Researcher: The target is a methylated-DNA-[protein]-cysteine S-methyltransferase DNA binding domain-containing protein from the Terrabacteria group, possibly just one domain: MDLIGGQRQGRESRIPGIIERIRSIPRGCVQTYGGIDPEAPRLVGRVLATTHLGLPWHRVVRADGTIPKGVVQRRLLAKEGVPMHGDRVDLDRARAQDPRRPRQTPTHA

The starting design is a 65-residue minibinder: MEEEIREMVREFVRQSGDVSRGFVYQLAKSLSQEFAEREGVAPEEIFKRIYRITEETVEEYKASQ

The predicted pose of the binder on its target:
Amino acid sequence: MDLIGGQRQGRESRIPGIIERIRSIPRGCVQTYGGIDPEAPRLVGRVLATTHLGLPWHRVVRADGTIPKGVVQRRLLAKEGVPMHGDRVDLDRARAQDPRRPRQTPTHA
Amino acid sequence: MEEEIREMVREFVRQSGDVSRGFVYQLAKSLSQEFAEREGVAPEEIFKRIYRITEETVEEYKASQ
């Protein structure tokens, strides 16, 4: 079997978390497909294509910062002040903190 | 407004290839936010019109393929 997929009925259980993570991307920030769900980045794209929830789809970009939905996506990002470098999002500056991972605050005491 | 929306929708589908119902809805929501701000109205006041324009433009694109 060439296609060892984790596509089982558990795939649908990932969807609420994917939606929540997309919804949580702040205005002016972006996240990558793999940043939203490292185990199922294609499912992230499918959720965006099939949901009727009005998600901030424009804040989801590719891992190299390229913009999958072209000039309309870029326009929406630019309106939010998302840092850009040419055709690509400047991920170093624009990437949202992962809301599913608590921030590790170093202990300085 | 209407022709600018059609042009933006044409560019969206040309560059993304995405004609899915989910993206038609989401694109229309995004365009409603942008154009409502420019028009000084609430997005829901123009959403129905923008959604119809978006759907029509996507259907025209699909028929031309």
């Amino acid at each position: 079997m060439d296609l060892i997929g984790g596509q089982r009925q558990g795939r649908e259980s990932r969807i609420p978390g994917i939606i929540e993570r997309i919804r949580s991307i702040p205005r002016g920030c972006v996240q990558t497909y793999g940043g939203i769900d490292p185990e199922a980045p294609r499912l992230v794209g499918r959720v965006l294509a099939t949901t009727h929830l009005g998600l901030p789809w424009h804040r989801v970009v590719r891992a190299d910062g390229t913009i999958p939905k072209g000039v309309v996506q870029r326009r929406l990002l630019a309106k939010e002040g998302v840092p850009m470098h040419g055709d690509r999002v400047d991920l170093d500056r624009a990437r949202a903190q992962d809301p599913r991972r608590p921030r590790q605050t170093p202990t300085h005491a | 407004m209407e022709e600018e929306i059609r042009e933006m929708v044409r560019e969206f589908v040309r560059q993304s290839g995405d004609v899915s119902r989910g993206f038609v809805y989401q694109l229309a929501k995004s365009l409603s936010q942008e154009f409502a701000e420019r028009e000084g109205v609430a997005p829901e006041e123009i959403f129905k019109r923008i959604y119809r324009i978006t759907e029509e433009t996507v259907e025209e694109y699909k028929a031309s393929q």

Where do they meet?

Modeller: The binder's first two helices and their connecting loop face two stretches of the target, Gly45 to His58 and Pro68 to Lys79. All structures and binding effects here are computed, not measured. Each step alters the template, the best binder so far.

Researcher: R21S replaces a helix 2 arginine that grazes target Ala49 and His52. Is binding stronger or weaker?

Modeller: Stronger, by prediction, so this becomes the template. Serine also only grazes them, leaving the gain unexplained by contacts.

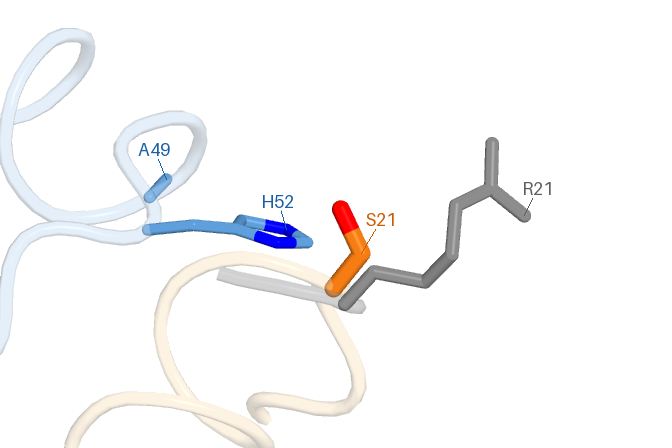
R21S near Ala49 and His52, with the old side chain gray, the new one orange and target residues blue. Throughout, dashed lines are the polar contacts of just the one model drawn; the text goes by what most predictions agree on, which may be fewer bonds.

Researcher: In helix 2, Phe23 nestles against target Leu48, Ala49, Trp57 and Lys69. How would you categorise F23M?

Modeller: Strongly affinity-reducing in the model, so the template stays. Methionine keeps only Trp57, although binder Gln26 gains a hydrogen bond to target Thr51's backbone. A flexible chain probably cannot fill the space as the ring does.

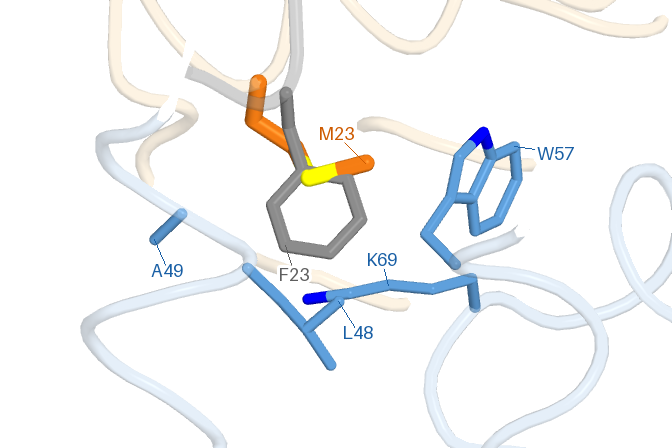
F23M with target Leu48, Ala49, Trp57 and Lys69.

Researcher: Ser16, in helix 1, rests against target Lys69. Does S16E bind worse than the template?

Modeller: Yes, it is predicted to be far worse and is dropped. No reliable binding arrangement emerges. Despite its complementary charge, glutamate may be too large here.

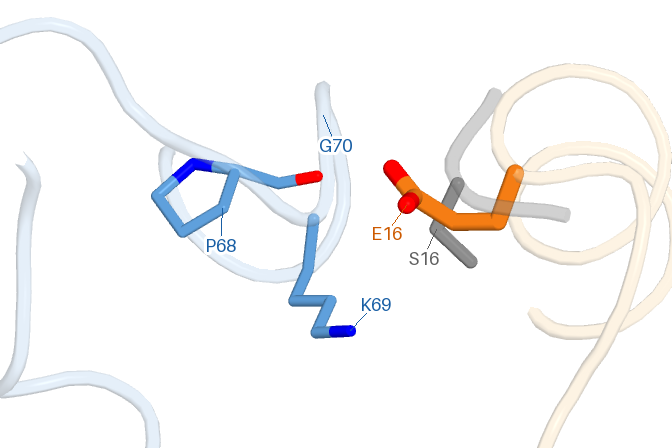
S16E overlaid on the template's pose, near target Pro68, Lys69 and Gly70.

Researcher: In helix 2, Ser30 hydrogen-bonds to target Trp57, and Glu34 forms a salt bridge with target Arg75. Is S30Q with E34Q favourable?

Modeller: Very unfavourable, as computed, and neither is kept. The binder's placement becomes uncertain. Extra bulk at 30 or lost charge at 34 could be responsible.

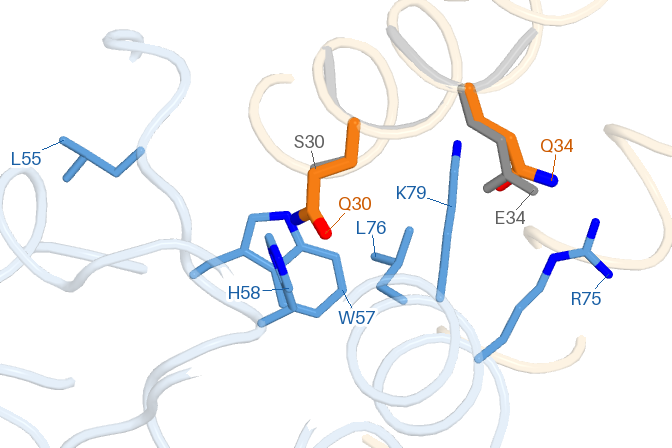
S30Q and E34Q overlaid on the template's pose, near target Trp57, Arg75 and Leu76.

Researcher: Helix 1's Glu11 touches target Val71, while the loop's Ser20 touches target Ala49 and hydrogen-bonds to its backbone. Which way does E11A with S20R move binding?

Modeller: Upward, in the prediction, and both enter the template. Ala11 scarcely reaches Val71. Arg20 still touches Ala49 but loses the hydrogen bond and sits near the target's positive Lys69, while binder Met8 loses contact with target Val72. These changes do not explain the gain, and neither substitution can be credited alone.

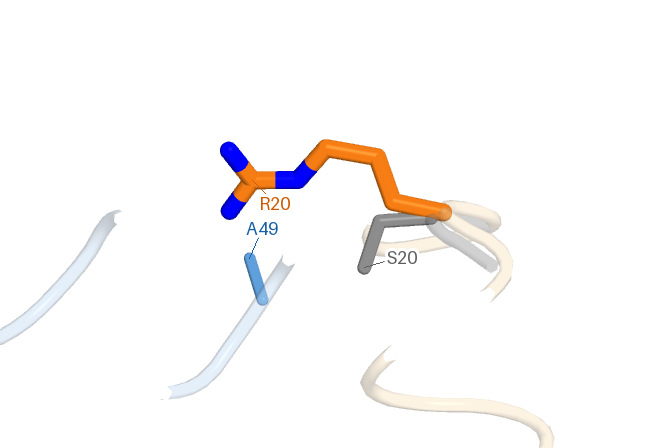
S20R beside target Ala49.

Researcher: V13L in helix 1 and F35V in helix 2 replace residues with no consistent target contact. Stronger or weaker?

Modeller: Predicted stronger, so both carry forward. Neither new residue holds onto the target, but binder Gln26 now lies against target Gly54 and Leu55. The pair may adjust how the helices settle.

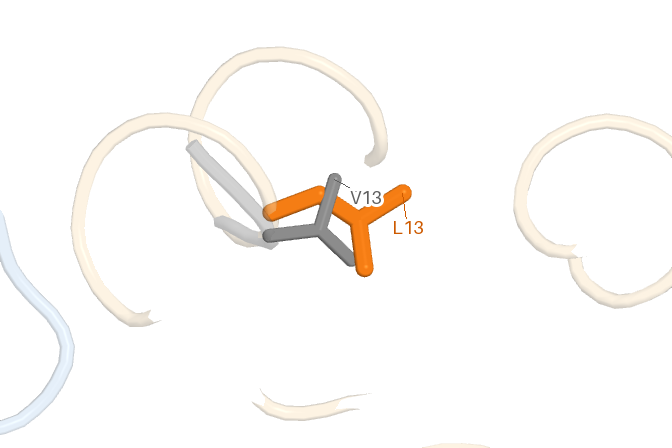
V13L, with no target residue close enough to draw.

Researcher: Helix 1's Gln15 touches target Gly70 and Val71, hydrogen-bonding to the latter's backbone. Helix 2's Tyr25 leans on target His52 and Leu53. How do you classify Q15Y with Y25L?

Modeller: Sharply affinity-reducing, by prediction, and the template stands. There is no dependable bound structure. Losing either glutamine's hydrogen bond or tyrosine's broad surface might account for it.

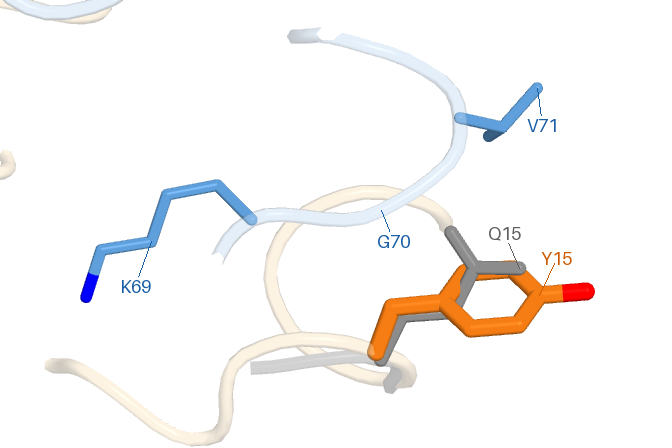
Q15Y overlaid on the template's pose, near target Lys69, Gly70 and Val71.

Researcher: In the current template, Ser21 hydrogen-bonds to target His52 through both backbone and side chain. Is S21L worse?

Modeller: Yes, modelled binding is much worse, so serine stays. Leucine only brushes His52 and both bonds disappear, suggesting that a small polar residue fits better.

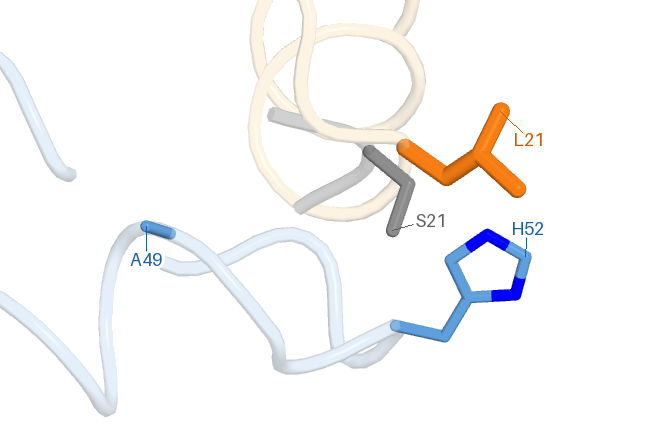
S21L with target Ala49 and His52.

Researcher: Helix 1's Met8 lies against target Arg75, and Phe23 still meets target Leu48, Ala49, Trp57 and Lys69. Is M8R with F23M favourable?

Modeller: It is computed to be highly unfavourable and is discarded. No convincing complex forms. Arginine may repel Arg75, but F23M is already damaging alone, so M8R's share is unknown.

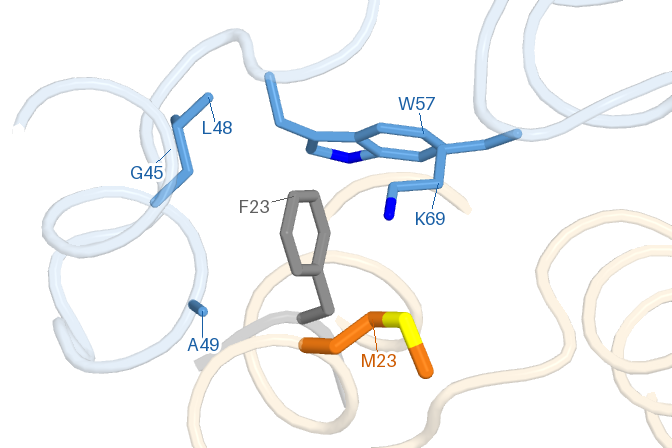
F23M overlaid on the template's pose, near target Leu48, Ala49, Trp57 and Lys69.

Researcher: E34F replaces the glutamate paired with target Arg75. Where does binding go?

Modeller: Steeply downward in the model, so glutamate remains. Phenylalanine contacts target Leu76 and Lys79. Binder Glu37 gains a salt bridge to target Arg27 and packing against Lys79, while binder Ser30 loses touch with Leu76. The additions apparently cannot make up for the Arg75 bridge.

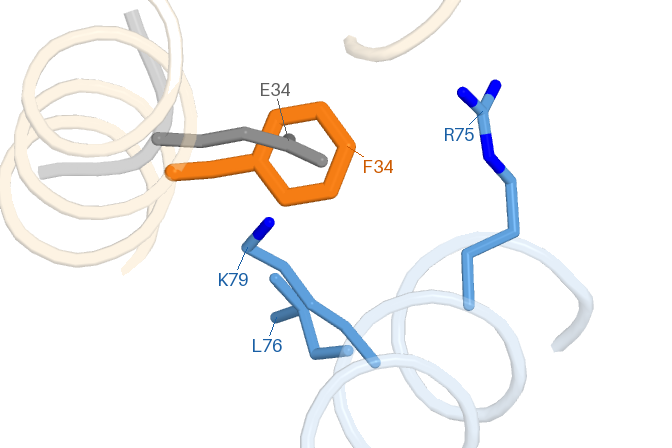
E34F with target Arg75, Leu76 and Lys79.

Researcher: M8D and S16W change residues resting on target Arg75 and Lys69, respectively. Is that a stronger or weaker binder?

Modeller: Far weaker, as predicted, and the template is unchanged. The new contacts cannot be assigned reliably. Aspartate may sacrifice methionine's nonpolar packing, or tryptophan may crowd Lys69.

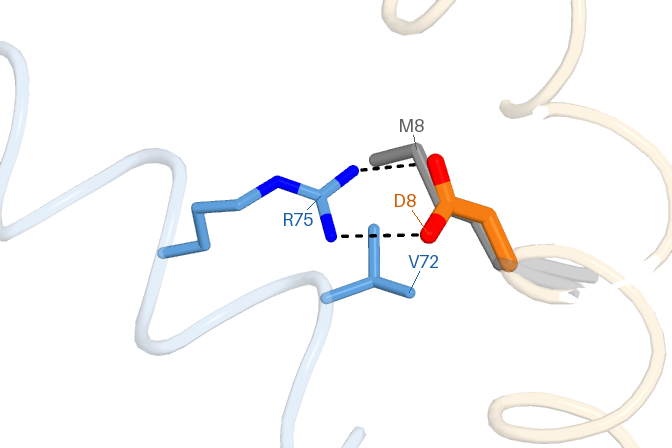
M8D with target Val72 and Arg75.

Researcher: Ser30 hydrogen-bonds to target Trp57 and touches Leu76, while helix 3's Tyr51 skims target His52. What category fits S30A with Y51L?

Modeller: Strongly affinity-reducing, by computation, so neither is retained. Ala30 hardly reaches either partner, Leu51 has no lasting target contact, and binder Gln26 loses its packing against target Gly54 and Leu55. Serine's missing hydroxyl is a plausible cause, though Y51L could contribute.

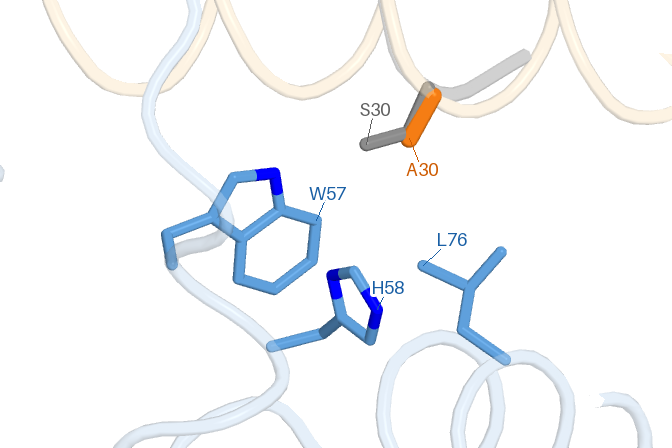
S30A with target Trp57, His58 and Leu76.

Researcher: Helix 2's Lys29 just reaches target Gly54, and Glu34 pairs with target Arg75. Is K29R with E34D worse?

Modeller: Yes, far worse in the prediction, and both are dropped. The binder finds no clear placement. Both charges are preserved, so aspartate's shorter reach or arginine's bulk may be the problem.

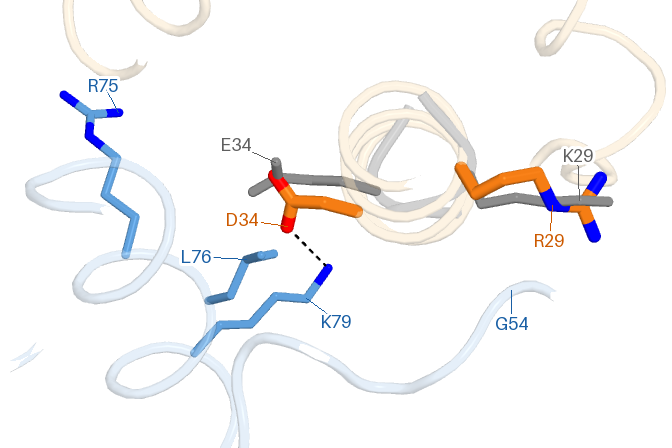
E34D and K29R with target Gly54, Arg75, Leu76 and Lys79.

Researcher: Q15D replaces the glutamine that touches target Gly70 and Val71 and bonds to Val71's backbone. Favourable or unfavourable?

Modeller: Favourable, as modelled, and it joins the template. Aspartate keeps the Gly70 contact and the hydrogen bond, but no longer packs against Val71. A short carboxylate may suit that backbone amide and the positively charged surroundings.

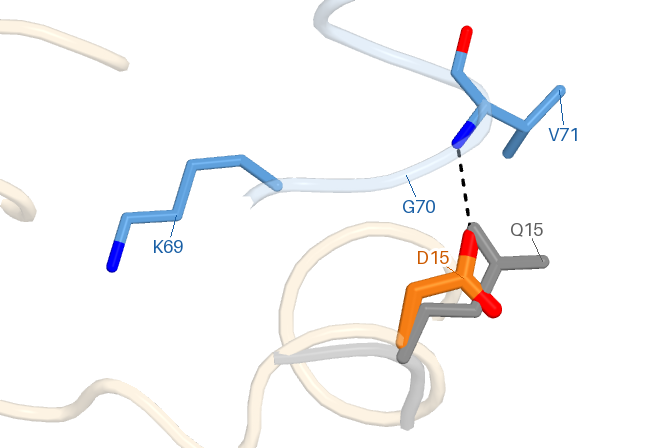
Q15D with target Lys69, Gly70 and Val71.

Researcher: Ala11 lightly touches target Val71 and Val72, and Ser21 hydrogen-bonds to target His52. Which way does A11D with S21H shift binding?

Modeller: Downward, by prediction, so the template holds. Asp11 lies against Val71. His21 touches and hydrogen-bonds to His52 but lacks the backbone bond, and binder Gln26 loses its packing against target Gly54 and Leu55. Histidine may displace this target loop, though the two substitutions cannot be separated.

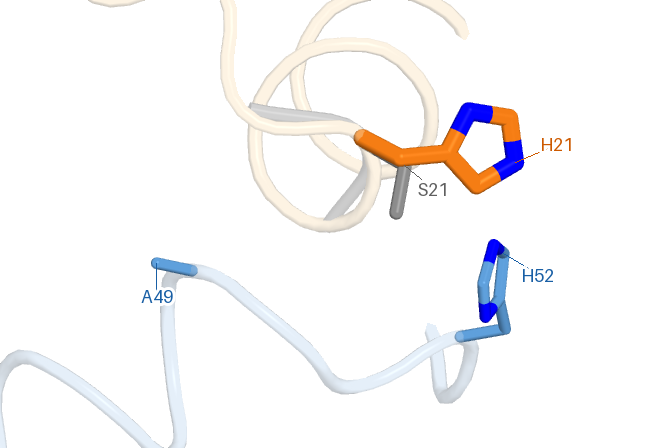
S21H with target Ala49 and His52.

Researcher: E34L puts leucine in place of target Arg75's salt-bridge partner. Stronger or weaker?

Modeller: Predicted weaker, so it is not kept. Like phenylalanine, leucine meets target Leu76 and Lys79, and nonpolar contact again seems a poor exchange for the charge pair.

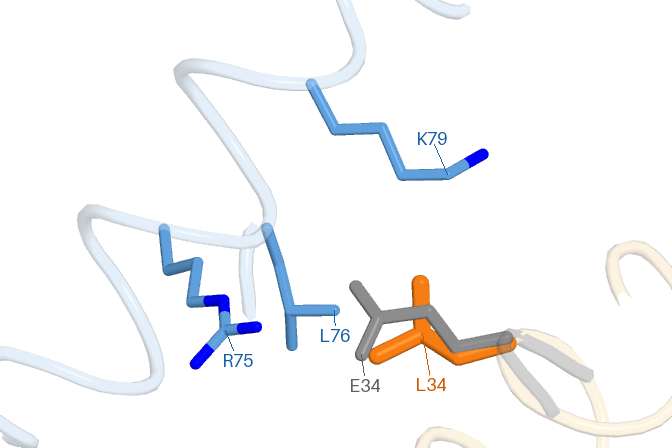
E34L with target Arg75, Leu76 and Lys79.

Researcher: Which design is best overall?

Modeller: The one carrying E11A, V13L, Q15D, S20R, R21S and F35V. It is predicted to bind far better than the start, with a confidently modelled interface: MEEEIREMVRAFLRDSGDVRSGFVYQLAKSLSQEVAEREGVAPEEIFKRIYRITEETVEEYKASQ

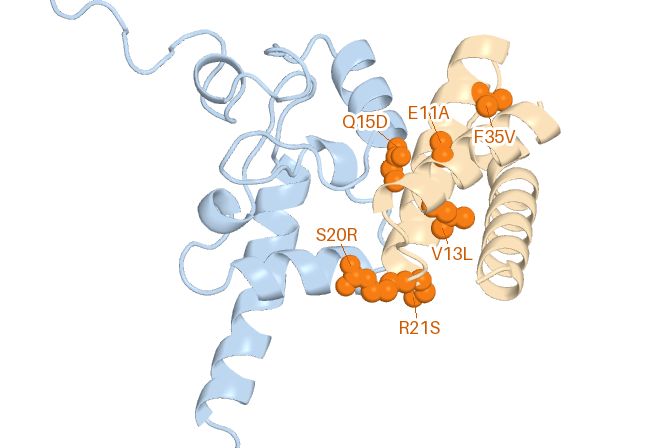
The final complex, with the target pale blue, the binder pale orange and side chains that differ from the start as orange spheres.

Researcher: What does this target want from a binder?

Modeller: The predictions favour phenylalanine at 23 against target Leu48, Ala49, Trp57 and Lys69, and glutamate at 34 to reach target Arg75. They also favour short hydrogen-bonding side chains: aspartate at 15 for target Val71's backbone, serine at 21 for target His52 and, less certainly, serine at 30 for target Trp57. Position 16 seems best kept small.

Other modelled contacts are untested by substitution. Binder Phe12 and Leu27 cover target Trp57, Gln26 hydrogen-bonds to the target backbone, and Glu4, Asp18 and Glu37 pair with target Arg75, Lys69 and Lys79, respectively.

The predictions argue against methionine at 23, leucine at 21, larger residues at 16, and trading the salt bridge at 34 for hydrophobic contact.